# Nanobody design against a TfoX N-terminal domain-containing protein

Target, a TfoX N-terminal domain-containing protein from Verrucomicrobiota: MRELFATRAAVVHPFAWVIEPLENEPTLVVRSMFGGKAVYLHGRFVLYLTAKTEPWCGVLVPTLREHHASLVGDRPELREHSILGKWLYLPESAATFERDAGWLVTRVRARDPRIGIEPRQKARRANQRRPHSRKQG

Starting nanobody (numbered sequentially, not by an antibody scheme): EVQLVESGGGQVETGGSLRLSCQASGSTSSIRRRAWFRQRPGKEREFVATINIRTGFTTYGSSVKGRFTISRDNAKSTVYLQMNSLKPEDTAVYYCYAFKPGSYSWGQGTQVTVSS

Predicted structure:
């Protein structure tokens, strides 16, 4: 992750509107990743936007399993992702997609500790243990 | 496959109004969302407005909120962008956009020029 200032690069993605409220956050970084957009705020990987076919069409929420029950309780359309089961998923087809996506962004901006994980690159100082970054294990 | 054709662009004075249209044809029944993006001179394409075709939910980019309105005519498979209180900074090529699960389509764009 380069620099401590926010990126202002335009985001061209079907769900770009989701993160519009974050555009002036100084720590916002958006990177293309696996055909979607990885969203970082406050140094944490907080959202992943993807617009492929199910189960890759909506907003993925990097998190830990211990937070699933409370997050789903706040927004019942969140569900465990069928492939990345540790993460939660808000499918674009959810009846309240727009409202729930807005709620997620509000929580992210407020540093909700249930949302976000450390980027792999920050966690790879001893790279024999974990891969991340452009350097493949 | 979906084809999109924008119209309604042109030149207008600061403070004026324009209405853009975007008609969709082809496999339109599977479209879930329509949107407008724009590309200002020297800038990357940026989000302007979106509408959920099923629910009518709309949201806007911060630079246009309160001045622009996206709307839909389902019978014509058409979305509109009403642009009011135009500023020179709104000068751009405006692109319409259609999203359906698994794919998305862009129009060719229509030029909007706002003179000072």
């Amino acid at each position: 992750m380069r620099e401590l200032f926010a990126t202002r690069a335009a985001v061209v993605h079907p769900f770009a509107w989701v993160i519009e409220p974050l555009e002036n956050e100084p720590t916002l970084v958006v990177r293309s990743m696996f055909g979607g957009k990885a969203v970082y705020l406050h140094g944490r990987f907080v959202l992943y936007l993807t617009a492929k076919t199910e189960p890759w069409c909506g907003v993925l929420v990097p998190t830990l399993r211990e937070h699933h029950a409370s997050l789903v309780g706040d927004r019942p359309e969140l569900r465990e992702h069928s492939i990345l089961g540790k993460w939660l998923y808000l499918p674009e087809s959810a009846a309240t997609f727009e409202r729930d996506a807005g709620w997620l962004v509000t929580r992210v901006r407020a540093r909700d500790p249930r949302i976000g994980i450390e980027p792999r690159q920050k966690a790879r100082r001893a790279n024999q243990r974990r891969p991340h970054s452009r350097k493949q294990g | 496959e979906v084809q999109l054709v924008e119209s309604g662009g042109g030149q207008v004075e600061t403070g004026g109004s324009l209405r853009l249209s975007c008609q969709a044809s082809g496999s339109t029944s599977s479209i879930r969302r329509r949107a407008w993006f724009r590309q200002r001179p020297g800038k990357e394409r940026e989000f302007v407005a979106t509408i959920n075709i099923r629910t009518g939910f709309t949201t806007y980019g911060s630079s246009v909120k309160g001045r622009f309105t996206i709307s839909r005519d389902n019978a014509k498979s058409t979305v509109y962008l009403q642009m009011n209180s135009l500023k020179p900074e709104d000068t751009a090529v405006y692109y319409c956009y259609a999203f359906k699960p698994g794919s998305y389509s862009w129009g060719q764009g229509t030029q909007v020029t706002v003179s000072s």

Every structure and outcome here reflects a prediction model's reading of the interface, not a laboratory measurement.

## The CDR loops

In the first trial, the R32H/F57Y/F99Y variant is predicted to bind far more weakly than the starting design, which remains the current lead. In CDR1, His32 replaces Arg32's salt bridge to target Glu92 with a hydrogen bond. Tyr57 in CDR2 still lies against target Glu98, while Tyr99 in CDR3 leaves target Glu92 and reaches the Lys52 backbone. The lost charge pair may matter, but no mutation is isolated.

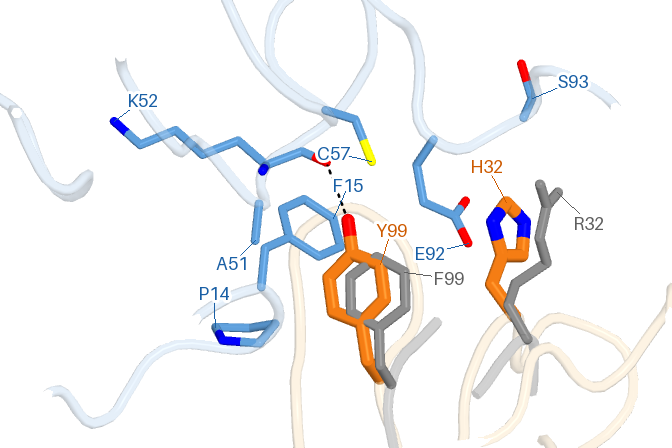
F99Y and R32H near target Pro14, Phe15 and Glu92, with old side chains gray, new ones orange and target residues blue. In every panel, a dashed line is a polar contact in that particular model; the text counts only contacts that most of the models share.

R33Y/T50N/T59V gives a predicted loss in affinity. Binder Arg33 pairs with both Glu92 and Glu98 of the target, and neutral Tyr33 forfeits those salt bridges, though it hydrogen bonds to Glu98. In CDR2, Asn50 and Val59 still touch target Trp17, so the missing charge is a plausible cause.

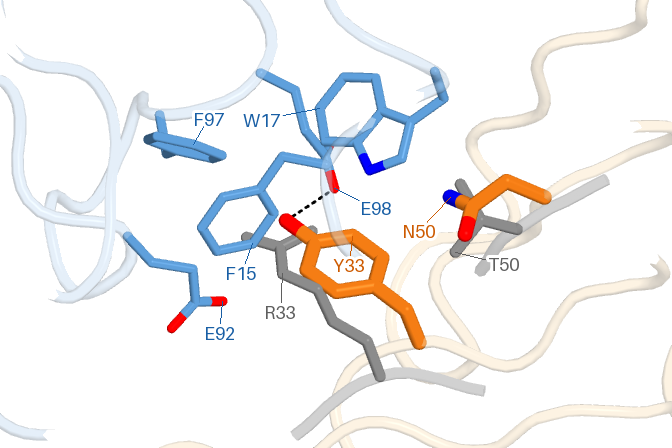
R33Y and T50N beside target Trp17, Glu92 and Glu98.

With T28V/K100R/Y104G, the computed verdict is severe impairment. Binder position 28 stays off the target, and Arg100 only grazes target Ala51. Gly104 removes a CDR3 ring that rests on target Pro14, and new contacts elsewhere apparently fail to compensate.

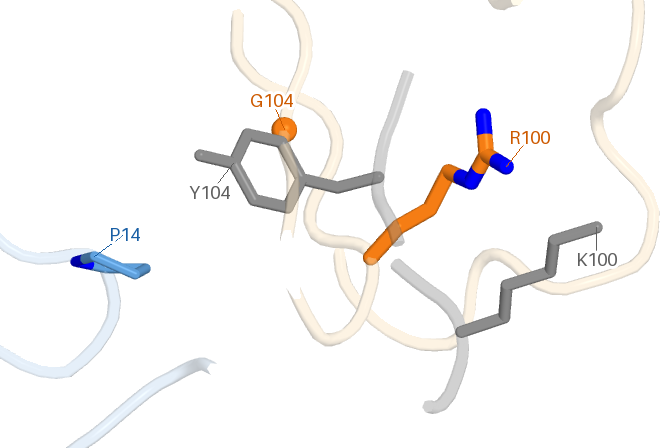
Y104G and K100R with target Pro14.

F99I appears highly detrimental to predicted binding. Binder Phe99 spans target Pro14, Phe15, Cys57 and Glu92, whereas Ile99 reaches only the first two. A shorter, branched side chain probably covers this patch less well than a flat ring.

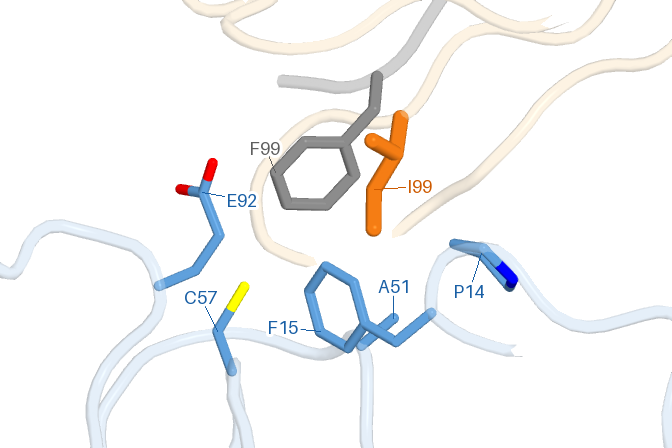
F99I among target Pro14, Phe15, Cys57 and Glu92.

## Around target Glu92

The R32N variant is modelled as a weaker binder than the current lead, still the starting design. Asn32 hydrogen bonds to target Glu92, but lacks arginine's charge and no longer touches target Ser93.

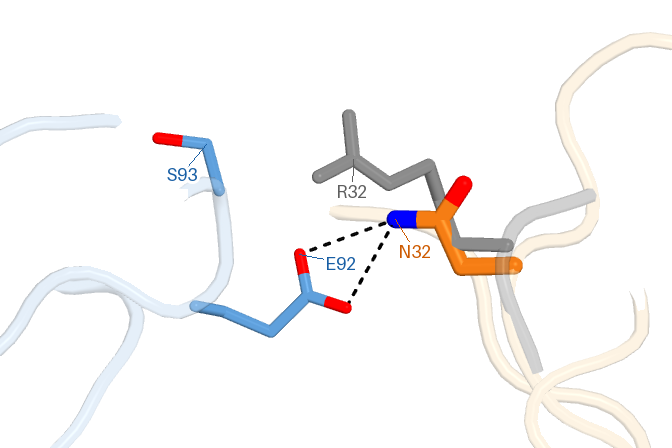
R32N beside target Glu92 and Ser93.

For R32K, the prediction is a large loss in affinity. Lys32 keeps the salt bridge to target Glu92 but loses Ser93, and neighboring binder Arg33 lets go of target Glu92 and Phe97. Charge alone thus seems insufficient, and arginine's broad guanidinium group may help organize this site.

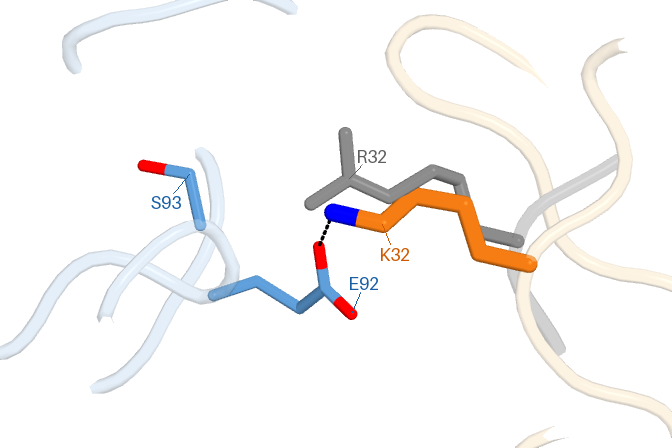
R32K beside target Glu92 and Ser93.

If N52S/R54G/F99R is introduced, binding is expected to suffer badly. The model cannot place this variant reliably, so its contacts are unknown. The mutations alter binder Asn52, which hydrogen bonds to target Glu98, remove the non-contacting Arg54, and put a charge where Phe99 meets a mostly nonpolar patch.

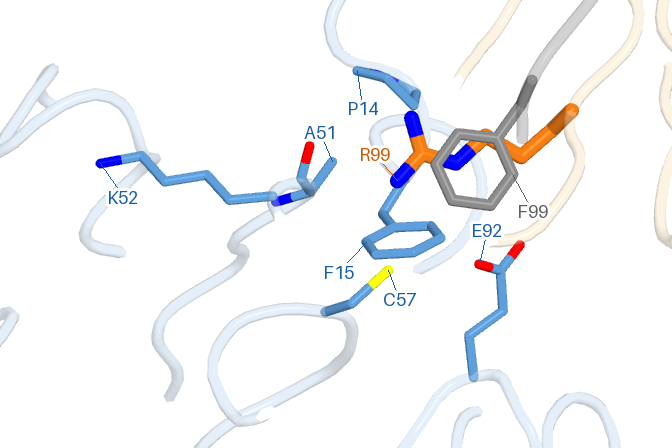
F99R with target Pro14, Phe15, Cys57 and Glu92.

R32Q/Y97S/F99Y looks very harmful to modelled binding. Gln32 hardly reaches target Glu92, and binder Arg33 loses its salt bridge there too. Ser97 gives up Tyr97's contact with target Pro14, while Tyr99 retains most of Phe99's packing. The weakened grip on Glu92 is one likely contributor.

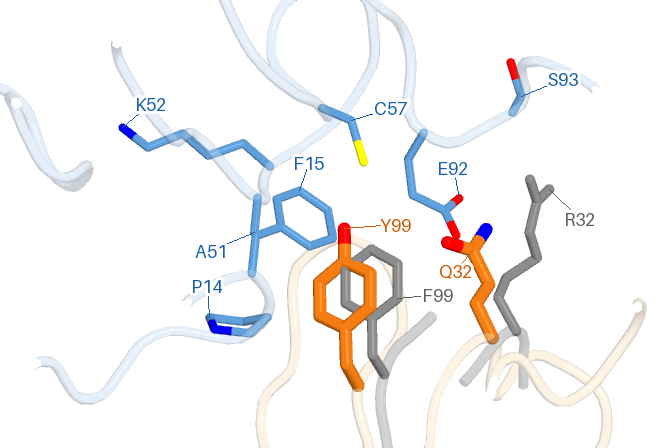
F99Y and R32Q near target Pro14, Phe15 and Glu92.

Set against the current lead, R33L/T50D/Y104F is predicted to be a much weaker binder, with no dependable binding position. Leu33 cannot form arginine's salt bridges, Asp50 puts a negative charge at a position facing target Trp17, and Phe104 drops a hydroxyl. Their effects cannot be separated.

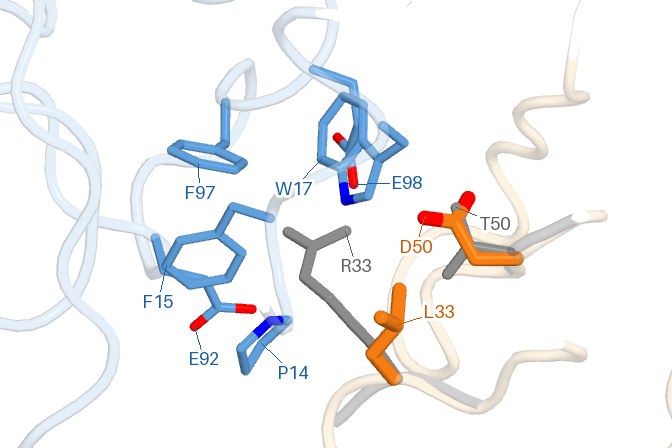
R33L and T50D, laid onto the earlier design's pose, near target Trp17, Glu92 and Glu98.

## CDR3 and the Pro14 loop

Y97N brings a computed gain in affinity and becomes the current lead. Asn97 gives up tyrosine's packing on target Pro14 and has no steady contact itself. However, binder Phe37 now meets target Val12, and binder Tyr104 packs against target His13 and hydrogen bonds to its backbone. The benefit may therefore be indirect, through how the neighbors settle.

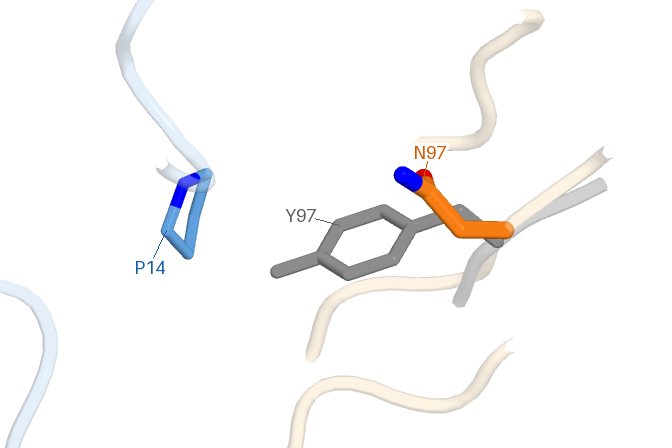
Y97N beside target Pro14.

When T50V/T59F/F99G is added, the predicted verdict is improvement, and all three mutations join Y97N in the current lead. Val50 offers target Trp17 a fully nonpolar surface, and Phe59 lies on target Glu20 and Pro21, where Thr59 touched Trp17. Binder Arg33 gains a hydrogen bond to the target Glu92 backbone.

Gly99 abandons all of Phe99's contacts, but binder Tyr104, having left target His13, now covers Pro14, Phe15, Ala51 and Cys57. Glycine may make room for this exchange of rings in a way isoleucine cannot, although no single mutation can be credited.

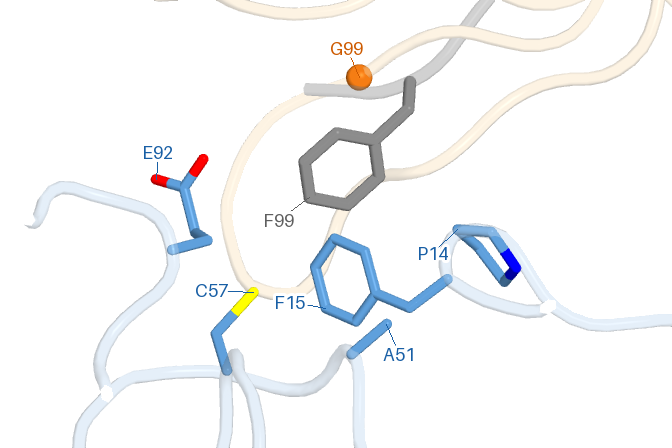
F99G with target Pro14, Phe15, Ala51 and Cys57.

G102R appears strongly detrimental in the prediction, which yields no trustworthy arrangement of the complex. Binder Gly102 forms a backbone-to-backbone hydrogen bond with target Lys52. Such a close approach probably leaves little room for a long side chain.

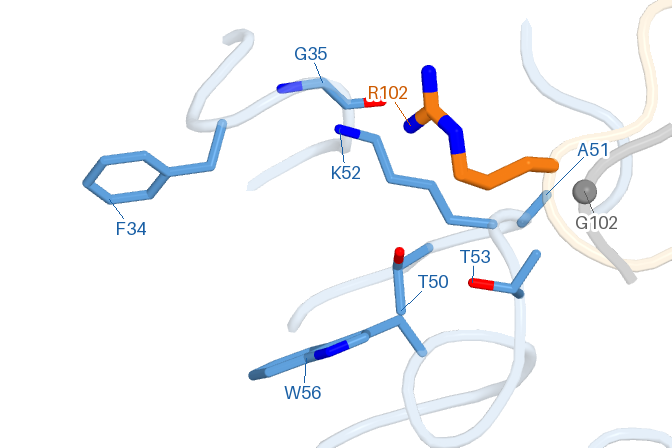
G102R, laid onto the earlier design's pose, near target Ala51, Lys52 and Trp56.

The R34M/F59T/P101S variant is expected to bind far less tightly than the current lead. Binder position 34 has no steady contact either way. Thr59 loses the ring's packing on target Glu20 and Pro21 and merely brushes Trp17. Ser101 keeps target Cys57 but trades proline's packing on Glu92 for a backbone hydrogen bond, and may loosen CDR3.

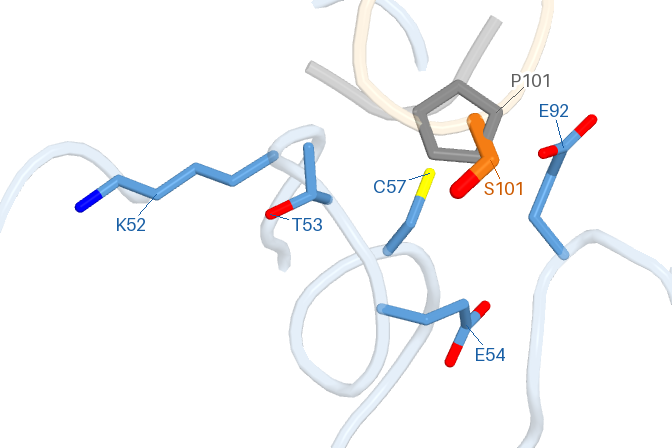
P101S near target Lys52, Cys57 and Glu92.

## CDR1 and the flanks of CDR3

R32Y produces a steep drop in modelled affinity. Tyr32 still touches target Ser93 but cannot form the salt bridge to Glu92, and binder Pro101 also loses Glu92. A new hydrogen bond from binder Tyr104 to that glutamate seems a poor substitute.

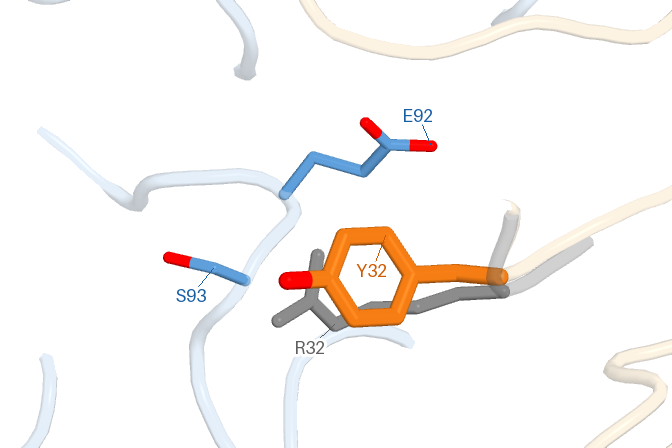
R32Y beside target Glu92 and Ser93.

If N97S is introduced, the computed result is major impairment. Asn97 only skims target Pro14, and Ser97 makes no lasting contact. Binder Phe37 shifts from target Ala16 to Val12, and binder Pro101 leaves target Glu92. These changes hardly explain so large an effect, but being small and polar is evidently not enough here.

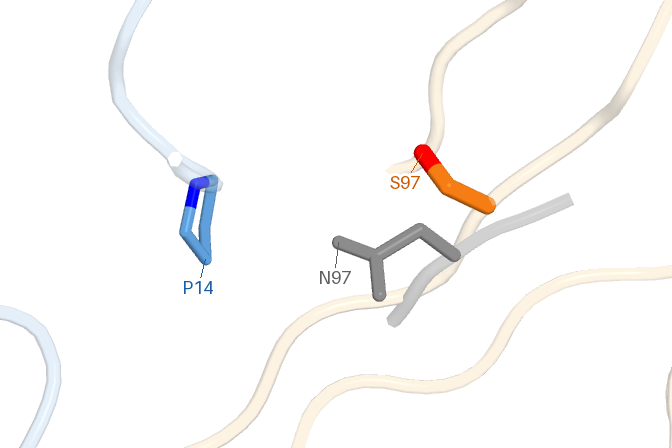
N97S beside target Pro14.

V50T/N97Y/Y104E appears very damaging to predicted binding. The two reversions keep Thr50 on target Trp17 and return Tyr97 to target Pro14. Glu104 scarcely reaches Pro14 and loses tyrosine's packing on target Phe15, Ala51 and Cys57. With Phe99 already gone, this mostly nonpolar patch probably has no ring to cover it.

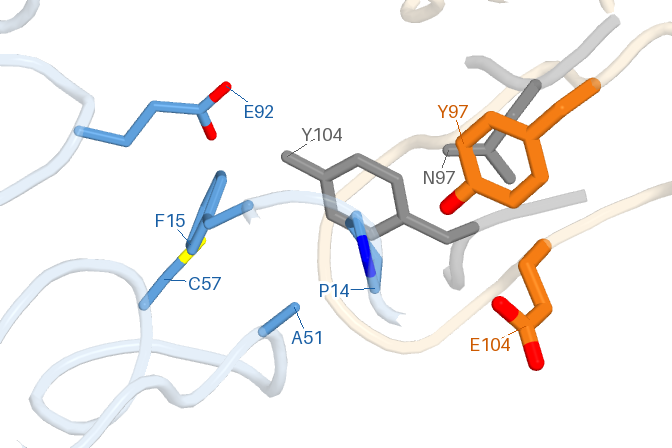
Y104E and N97Y near target Pro14, Phe15, Ala51 and Cys57.

## The whole interface

The best design carries T50V, T59F, Y97N and F99G. Its modelled interface is confident, and it is predicted to bind far better than the starting nanobody.

Final sequence: EVQLVESGGGQVETGGSLRLSCQASGSTSSIRRRAWFRQRPGKEREFVAVINIRTGFTFYGSSVKGRFTISRDNAKSTVYLQMNSLKPEDTAVYYCNAGKPGSYSWGQGTQVTVSS

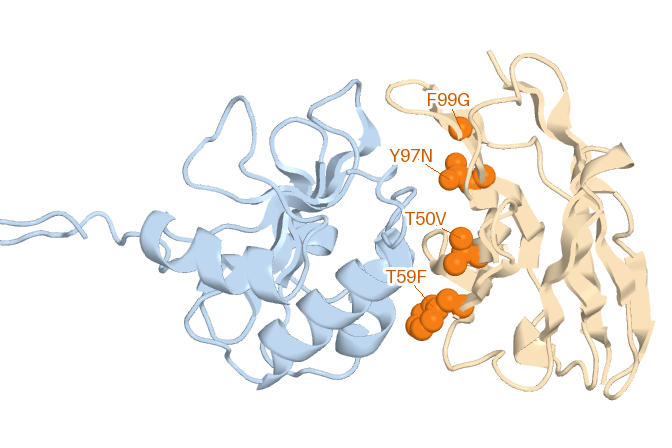
The final complex, with the target pale blue, the binder pale orange and side chains that differ from the start as orange spheres.

The predictions favor arginines at binder positions 32 and 33, facing the target's acidic Glu92 and Glu98, with binder Asn52 hydrogen bonding to Glu98. Even lysine fails to replace Arg32. They also favor nonpolar cover for target Trp17, Glu20 and Pro21, supplied by binder Phe47, Val50, Phe57 and Phe59, though these were never tested individually.

The target patch of Pro14, Phe15 and Cys57 appears to want an aromatic ring, either binder Phe99 or, in the best design, Tyr104 alongside Gly99. Nearby, the predictions prefer Asn97 to tyrosine or serine, and Gly102 against the target Lys52 backbone. They argue against replacing either arginine, putting a bulky residue at 102, or leaving that patch with only a shorter or charged side chain.